# Substitutions in a nanobody modelled against TusB

Target, the sulfurtransferase complex subunit TusB from Zhongshania: MRLHILNSPESLSRCQSLLVETDSLIFIEDAAVLACRQLSGVNADISLYALDDDLKRRGIIAASNVNAVTMEEFVDLCAEHSQCLSW

Starting binder, a 119-residue nanobody (VHH): QVKLQESGGGLVQPGGSLRLSCASSVPVSSFFFMGWYRQAPGKQRELVAGILSGGSTSYADSVKGRFTISRDDAKNTVFLQMNSLTTEDTAVYYCNAVGFVGDKYGRYWGQGTQVTVSS

Co-folded model of the target and the binder:
Amino acid sequence: MRLHILNSPESLSRCQSLLVETDSLIFIEDAAVLACRQLSGVNADISLYALDDDLKRRGIIAASNVNAVTMEEFVDLCAEHSQCLSW
Amino acid sequence: QVKLQESGGGLVQPGGSLRLSCASSVPVSSFFFMGWYRQAPGKQRELVAGILSGGSTSYADSVKGRFTISRDDAKNTVFLQMNSLTTEDTAVYYCNAVGFVGDKYGRYWGQGTQVTVSS
């Protein structure tokens, strides 16, 4: 299982063709804007996360299918996945 | 081999300050996350302060306004400035980094440095 770390809105287009159903996405920094959008072409089985500090900093309310996580939870997610990829 | 070496711990009176350092044997730019955890006796290890590669920081509520994490890429070092210390800050402090070094993804820990706040 892989965790894809997205730090800009454009990060999704760079990794989207590589996503498989067991993957997860986390939105950090400027990618937090993706947490309130419908993500066309992303399999519904893919787990979605966003860094809560980045959501709050930007005034974003995440969609119900996006799990807001603390920085400590983010680091634990990275440790739980067999691979992490930054985009 | 990634090595993280903490320094700067010790005994300090309440209200005092300490500055912890974490020197890395590899460029700190290799890590997307670096941070300081602490563990007091009988308690679980908790994140105290973290910094992402983009510069975003996060702090535990108990230390906000008193502690500052910073990163110096030229020195390959992450710092924790701890001000207005109380006895509740007594713990072993561990440096932690997460990221790729070469072709290996990993979470790396230092050995820990003791901070004791006592009158």
């Amino acid at each position: 299982m892989r965790l894809h770390i997205l730090n800009s809105p454009e990060s999704l287009s760079r990794c989207q063709s590589l996503l498989v159903e067991t993957d997860s996405l986390i939105f950090i920094e400027d990618a937090a804007v993706l947490a309130c959008r419908q993500l066309s072409g992303v399999n519904a089985d893919i787990s979605l996360y966003a860094l809560d500090d980045d959501l709050k900093r930007r005034g974003i309310i995440a969609a119900s299918n996006v799990n807001a996580v603390t920085m400590e939870e983010f680091v634990d997610l990275c440790a739980e996945h067999s691979q992490c990829l930054s985009w | 081999q990634v090595k993280l070496q903490e320094s700067g711990g010790g005994l300090v009176q309440p209200g005092g300050s300490l500055r912890l350092s974490c020197a890395s044997s590899v460029p700190v730019s290799s890590f997307f996350f670096m941070g300081w955890y602490r563990q007091a006796p009988g308690k679980q290890r908790e994140l105290v302060a973290g910094i992402l590669s983009g510069g975003s920081t996060s702090y535990a509520d108990s230390v906000k306004g008193r502690f500052t994490i910073s990163r110096d890429d030229a020195k390959n070092t992450v710092f924790l400035q701890m001000n207005s210390l109380t006895t509740e800050d007594t713990a072993v402090y561990y440096c932690n980094a997460v990221g790729f070094v070469g072709d290996k993804y990993g979470r790396y820990w230092g050995q820990g440095t003791q901070v004791t706040v006592s009158s």

The site centres on a target helix bearing Met71, Glu72, Phe74, Val75 and Cys78, with Ile5 and Cys84 on nearby strands. Binder Phe32 and Phe33 (CDR1), Leu47 (framework), Leu52 (CDR2), and Phe100 and Tyr105 (CDR3) cover this largely nonpolar surface. Binder Ser58 hydrogen-bonds to target Asp53, and binder Arg107 forms a salt bridge with target Asp76.

All structures and outcomes here are computed rather than measured, and real binding may differ. Numbering is sequential along each chain, not by an antibody scheme. Each mutant is built on and compared with the incumbent, the best design so far.

## 1. p.Gly50Ser + p.Ser58Ala

This mutant is predicted to bind far worse and is discarded. In CDR2, Gly50 grazes target Met71, while Ser58 rests against it and bonds to target Asp53. The mutant cannot be placed reliably, so the cause is unresolved.

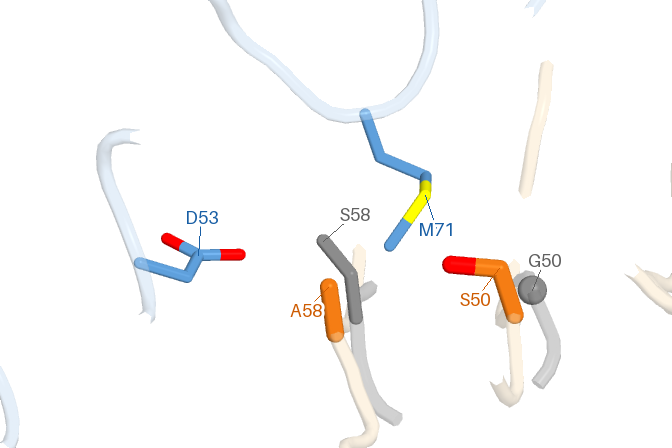
Substitutions p.Gly50Ser + p.Ser58Ala near target Asp53 and Met71, with old side chains gray, new ones orange and target residues blue. Only one of the repeated predictions is pictured each time, with dashes for its possible hydrogen bonds; some don't hold up in repeat predictions, and the text doesn't count them.

## 2. p.Leu52Arg + p.Phe100Ile

Predicted binding is much weaker, and the incumbent stays. Leu52 lies against target Met71 and Phe74, and Phe100 against target Cys84. No dependable pose emerges, but a charge may suit the nonpolar surroundings of position 52 poorly.

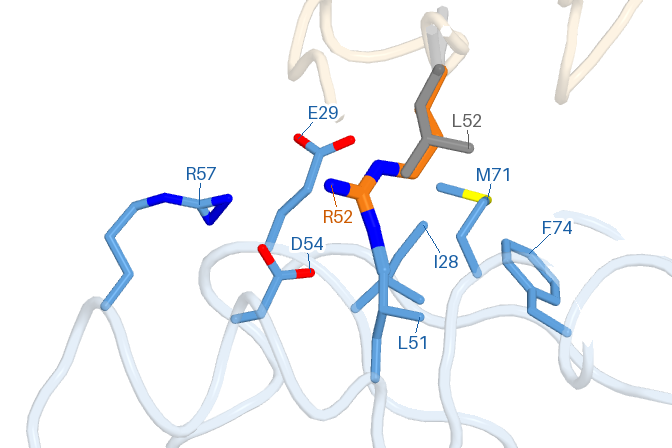
Substitution p.Leu52Arg near target Ile28, Met71 and Phe74.

## 3. p.Gly54Lys + p.Ser56Gly + p.Thr57Tyr

The mutant is a poorer predicted binder and is dropped. The original CDR2 residues only brush the target, around Glu29, Asp54, Arg57 and Met71. With the new pose uncertain, contacts offer no explanation.

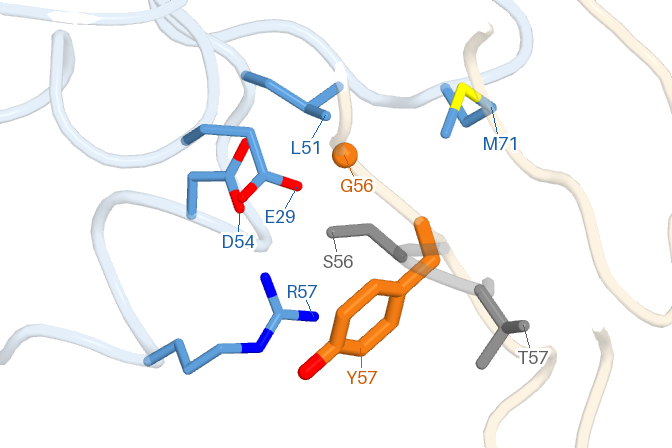
Substitutions p.Ser56Gly + p.Thr57Tyr near target Glu29, Asp54 and Arg57.

## 4. p.Asn96Ala + p.Val98Leu

This pair is predicted to bind better and becomes the incumbent. In CDR3, Val98 scarcely reaches target Val75 and Cys78, whereas the longer leucine packs against both. Position 96 loses its faint contact with Val75. Binder Leu52 also gains target Ile28 and Glu29, and binder Ser56 bonds to target Asp54. Fuller nonpolar packing plausibly helps, though neither substitution is tested alone.

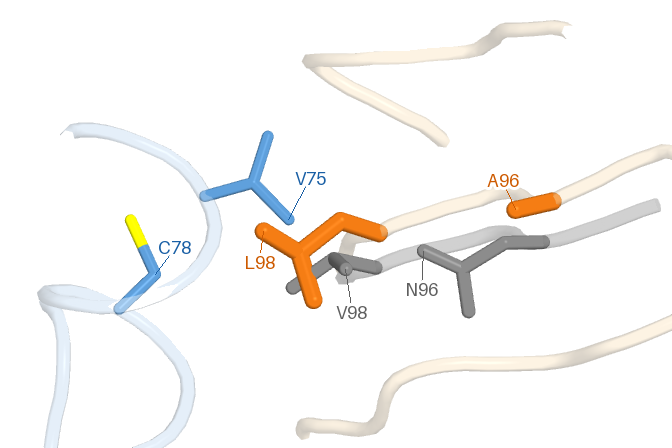
Substitutions p.Asn96Ala + p.Val98Leu near target Val75 and Cys78.

## 5. p.Ser53Pro + p.Gly54Arg

Predicted binding is essentially unchanged, so the incumbent is retained. Pro53, like serine, has little contact. Arg54 keeps glycine's backbone bond to target Glu29, and adds a salt bridge to target Asp30 and a bond to the target Asn7 backbone. Binder Ser56 switches from target Asp54 to Glu29. The extra polar contacts bring no net gain, perhaps because they compete with water.

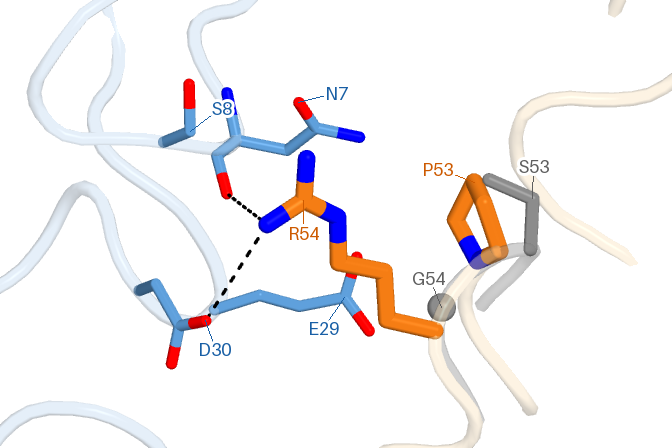
Substitutions p.Ser53Pro + p.Gly54Arg near target Asn7, Glu29 and Asp30.

## 6. p.Leu52Gln + p.Leu98Glu

The mutant is predicted to bind much worse and is set aside. Leu52 covers target Ile28, Glu29, Met71 and Phe74, and Leu98 covers target Val75 and Cys78. No credible pose remains, probably because polar groups replace two leucines at mostly nonpolar sites.

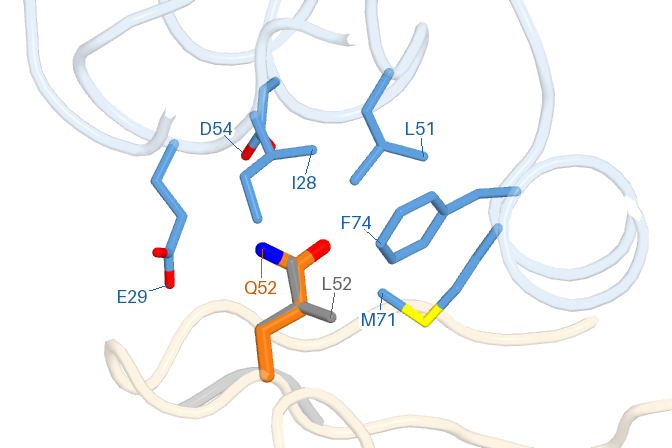
Substitution p.Leu52Gln, overlaid on the incumbent's pose, near target Ile28, Met71 and Phe74.

## 7. p.Phe33Met + p.Ser58Ile

A far poorer predicted binder results, leaving the incumbent in place. The Phe33 ring spans target Met71 and Val75, and Ser58 sits by target Asp53 and Met71. The new pose is unreliable; ring loss or crowding by branched isoleucine could be responsible.

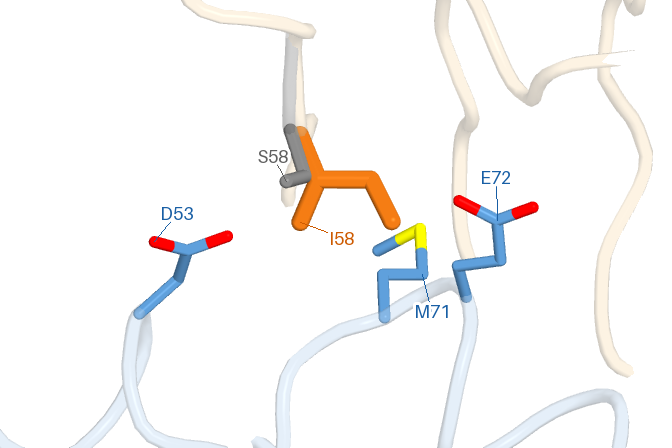
Substitution p.Ser58Ile, overlaid on the incumbent's pose, near target Asp53 and Met71.

## 8. p.Phe32Leu + p.Phe100Leu

Predicted binding is much stronger, and both substitutions are carried forward. Of Phe32's target partners, Ile5, Phe74 and Cys78, leucine keeps only Phe74. Position 100 loses target Cys84, and binder Leu52 loses Ile28 and Glu29. However, binder Asp103 now packs against and hydrogen-bonds to target Gln83, and pairs backbone to backbone with Cys84. The smaller side chains may let CDR3 settle against this strand.

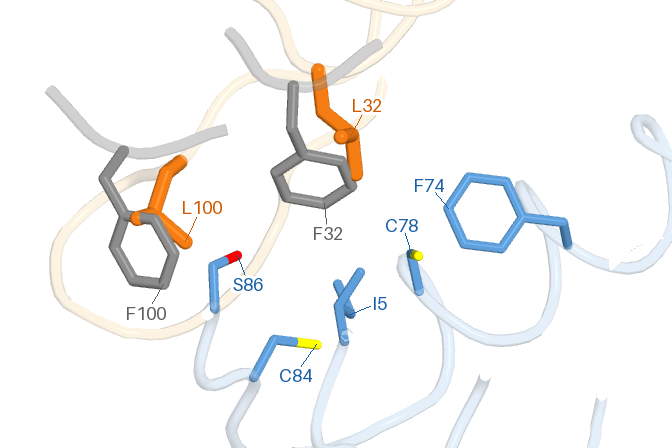
Substitutions p.Phe32Leu + p.Phe100Leu near target Ile5, Phe74, Cys78 and Cys84.

## 9. p.Ser58Gly + p.Tyr105Ala

This mutant is a better predicted binder and takes over as incumbent. Gly58 gives up the bond to target Asp53, and Ala105 keeps target Cys78 but not Cys84. Binder Leu98 loses target Val75, and binder Lys104 loses bonds to the target backbone at Ala79 and His81, while Leu52 regains Ile28. These changes, mostly losses, do not explain the improvement.

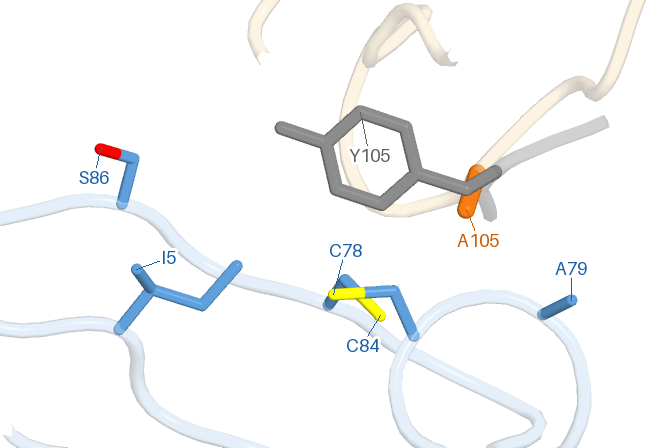
Substitution p.Tyr105Ala near target Cys78 and Cys84.

## 10. p.Leu98Asp + p.Ala105Pro

The pair is predicted to bind far worse and is rejected. Both original residues contact target Cys78, and the mutant has no trustworthy pose. Aspartate may be costly to bury there, and proline may distort CDR3.

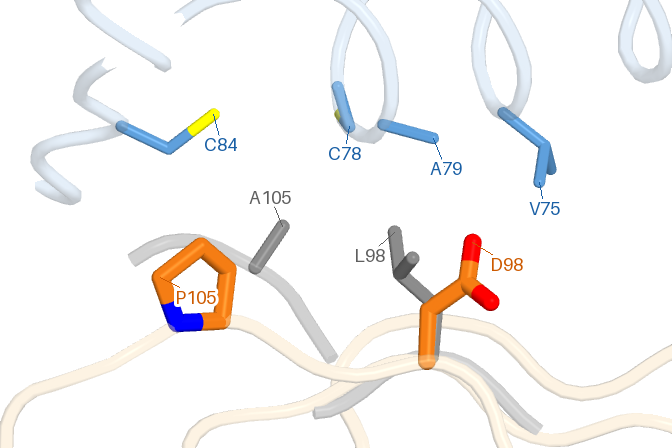
Substitutions p.Leu98Asp + p.Ala105Pro, overlaid on the incumbent's pose, near target Val75 and Cys78.

## 11. p.Leu52Arg + p.Thr57Asn + p.Asp103Trp

Predicted binding is far weaker, and the incumbent stands. Three contact points change together: Leu52 on target Ile28, Met71 and Phe74, Thr57 with its backbone bond to target Arg57, and Asp103 on the target strand. As in every mutant with a polar residue at 52, the pose is uncertain.

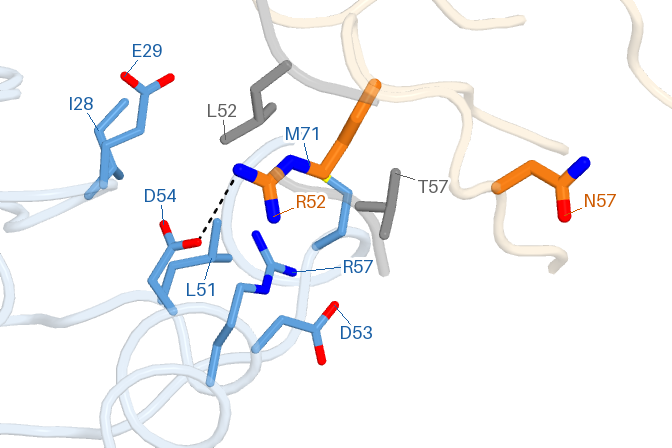
Substitutions p.Leu52Arg + p.Thr57Asn near target Ile28, Arg57 and Met71.

## 12. p.Leu32Met + p.Gly54Lys

This mutant is predicted to bind worse and is not kept. Met32 contacts target Ile5 instead of Phe74. Lys54, unlike glycine, reaches target Asp30 and the Asn7 backbone, much as arginine does in mutant 5. Since that mutant is neutral, losing Phe74 is a plausible but unproven cause.

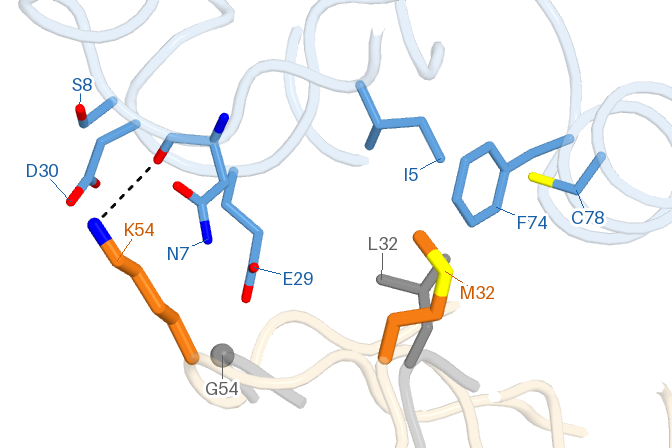
Substitutions p.Leu32Met + p.Gly54Lys near target Ile5, Asn7, Asp30 and Phe74.

## 13. p.Ser56Lys + p.Tyr59Trp

The mutant is a much poorer predicted binder and is abandoned. Ser56 hydrogen-bonds to target Glu29 and Asp54; lysine instead forms salt bridges with target Asp53 and Asp54, but approaches the positive target Arg57. Position 59 loses its light touch on Asp53. Binder Thr57 loses its backbone bond, and binder Leu32 shifts off Phe74. Repulsion and displacement may outweigh the salt bridges.

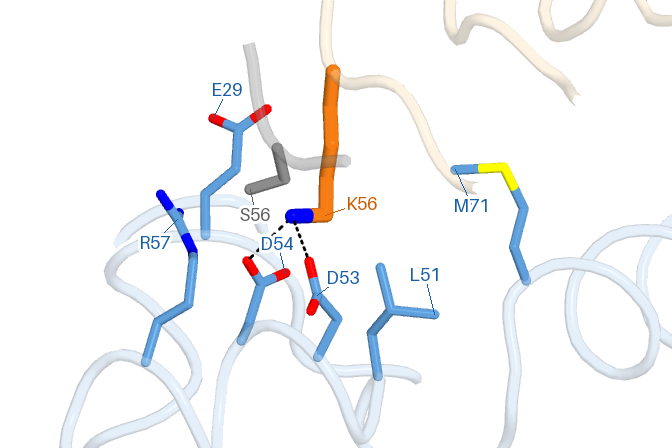
Substitution p.Ser56Lys near target Asp53, Asp54 and Arg57.

## 14. p.Ala105Gly + p.Arg107Ser

Predicted binding is much weaker, so the incumbent remains. Ala105 touches target Cys78, while Arg107 bonds to target Asp76 and the Val75 backbone. Neither replacement holds a contact, and binder Asp103 loses its bond to target Gln83. The shortened side chains probably leave CDR3 less supported.

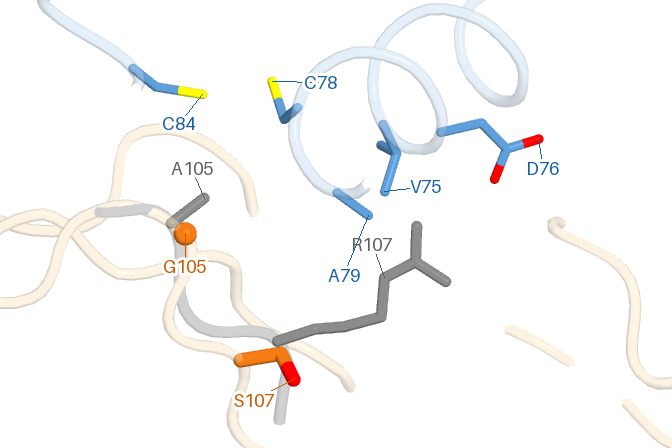
Substitutions p.Ala105Gly + p.Arg107Ser near target Val75, Asp76 and Cys78.

## 15. p.Ala96Asn + p.Gly106His + p.Arg107Phe

This combination is predicted to bind better and replaces the incumbent. Positions 96 and 106 have no stable target contact before or after. Phe107 exchanges arginine's polar bonds for packing on target Val75, Cys78 and Ala79. Binder Asp103 gains target Leu85, and the binder Leu47 backbone bonds to target Glu72. A ring appears to suit this nonpolar helix face, although its contribution is not isolated.

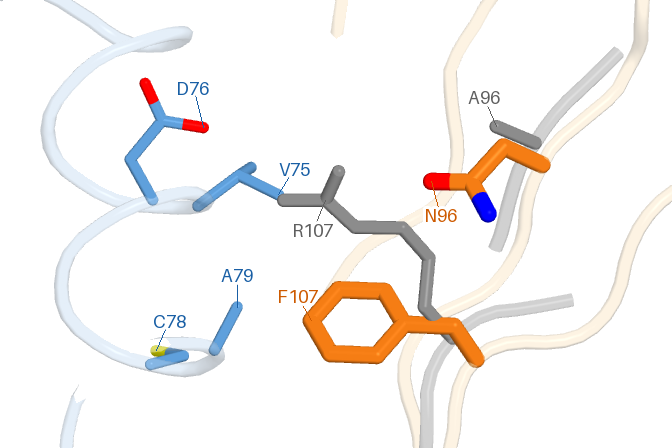
Substitutions p.Ala96Asn + p.Arg107Phe near target Val75, Asp76, Cys78 and Ala79.

## 16. p.Gly58Phe + p.Tyr59His

The mutant is predicted to bind far worse and is discarded. Phe58 presses on target Met71, which glycine only skims, and His59 loses tyrosine's slight contact with target Asp53. Bonds from binder Leu47 to target Glu72 and binder Ser56 to target Glu29 disappear, suggesting that bulk at 58 displaces its neighbours.

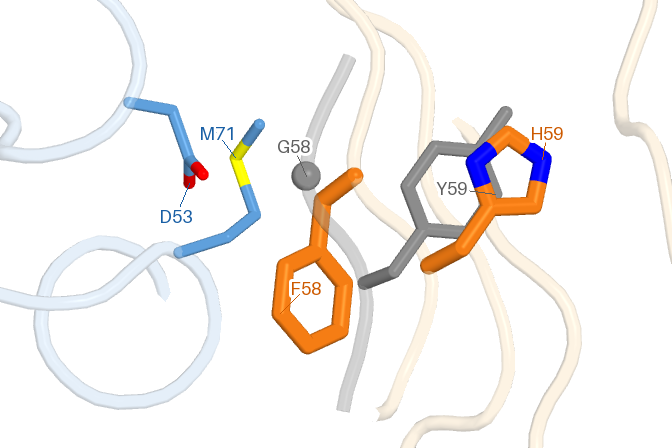
Substitutions p.Gly58Phe + p.Tyr59His near target Asp53 and Met71.

## 17. p.Leu98Tyr + p.Gly102His

Predicted binding is far weaker, and the incumbent is unchanged. Tyr98 still meets target Cys78, but His102 loses glycine's marginal contact with target Cys84. Binder Leu32 leaves target Phe74, and binder Asp103 loses its bond to target Gln83. Either larger residue could disturb the fit of CDR3.

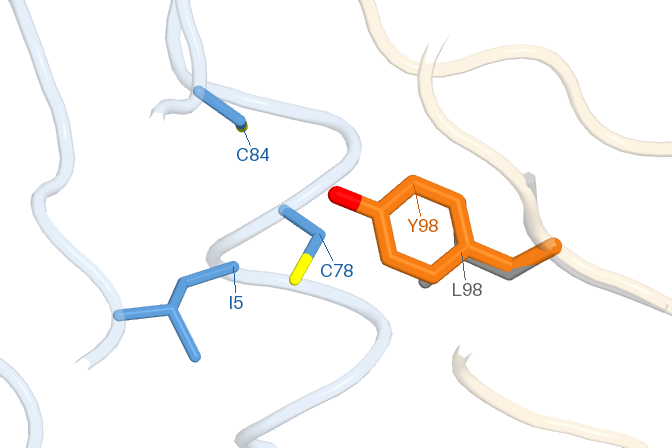
Substitution p.Leu98Tyr near target Ile5, Cys78 and Cys84.

## The resulting design

The best design overall is mutant 15: QVKLQESGGGLVQPGGSLRLSCASSVPVSSFLFMGWYRQAPGKQRELVAGILSGGSTGYADSVKGRFTISRDDAKNTVFLQMNSLTTEDTAVYYCNALGLVGDKAHFYWGQGTQVTVSS

It carries p.Phe32Leu + p.Ser58Gly + p.Val98Leu + p.Phe100Leu + p.Tyr105Ala + p.Gly106His + p.Arg107Phe, with Asn96 restored. It is predicted to bind far better than the starting nanobody, and its interface is modelled with confidence.

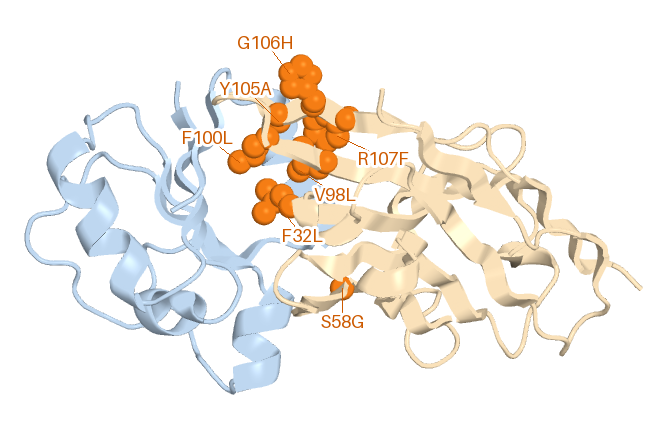
The final complex, with the target pale blue, the binder pale orange and side chains that differ from the start as orange spheres.

## What the predictions favor

Because substitutions are always combined, preferences at single positions are inferences. The predictions favor nonpolar cover of the target helix: binder Leu32 on Phe74, Phe33 on Met71 and Val75, Leu47 on Met71 and Glu72, Leu52 between Ile28, Met71 and Phe74, Leu98 on Cys78, and Phe107 across Val75, Cys78 and Ala79.

At the edges, they favor compact residues that hydrogen-bond. Binder Gly54, Ser56 and Thr57 engage target Glu29, Asp54 and Arg57, while binder Asp103 joins the target strand at Gln83 to Leu85 and binder Leu100 rests on Ser86. Glycine appears to suit binder position 58, and alanine position 105.

The predictions disfavor polar or charged residues at binder positions 52 and 98, bulk at 58, a ring at 98, lysine at 56, and trimming 105 and 107 together. Added salt bridges from CDR2 accompany no predicted improvement, so close fit appears to matter more on this target than extra charge pairing.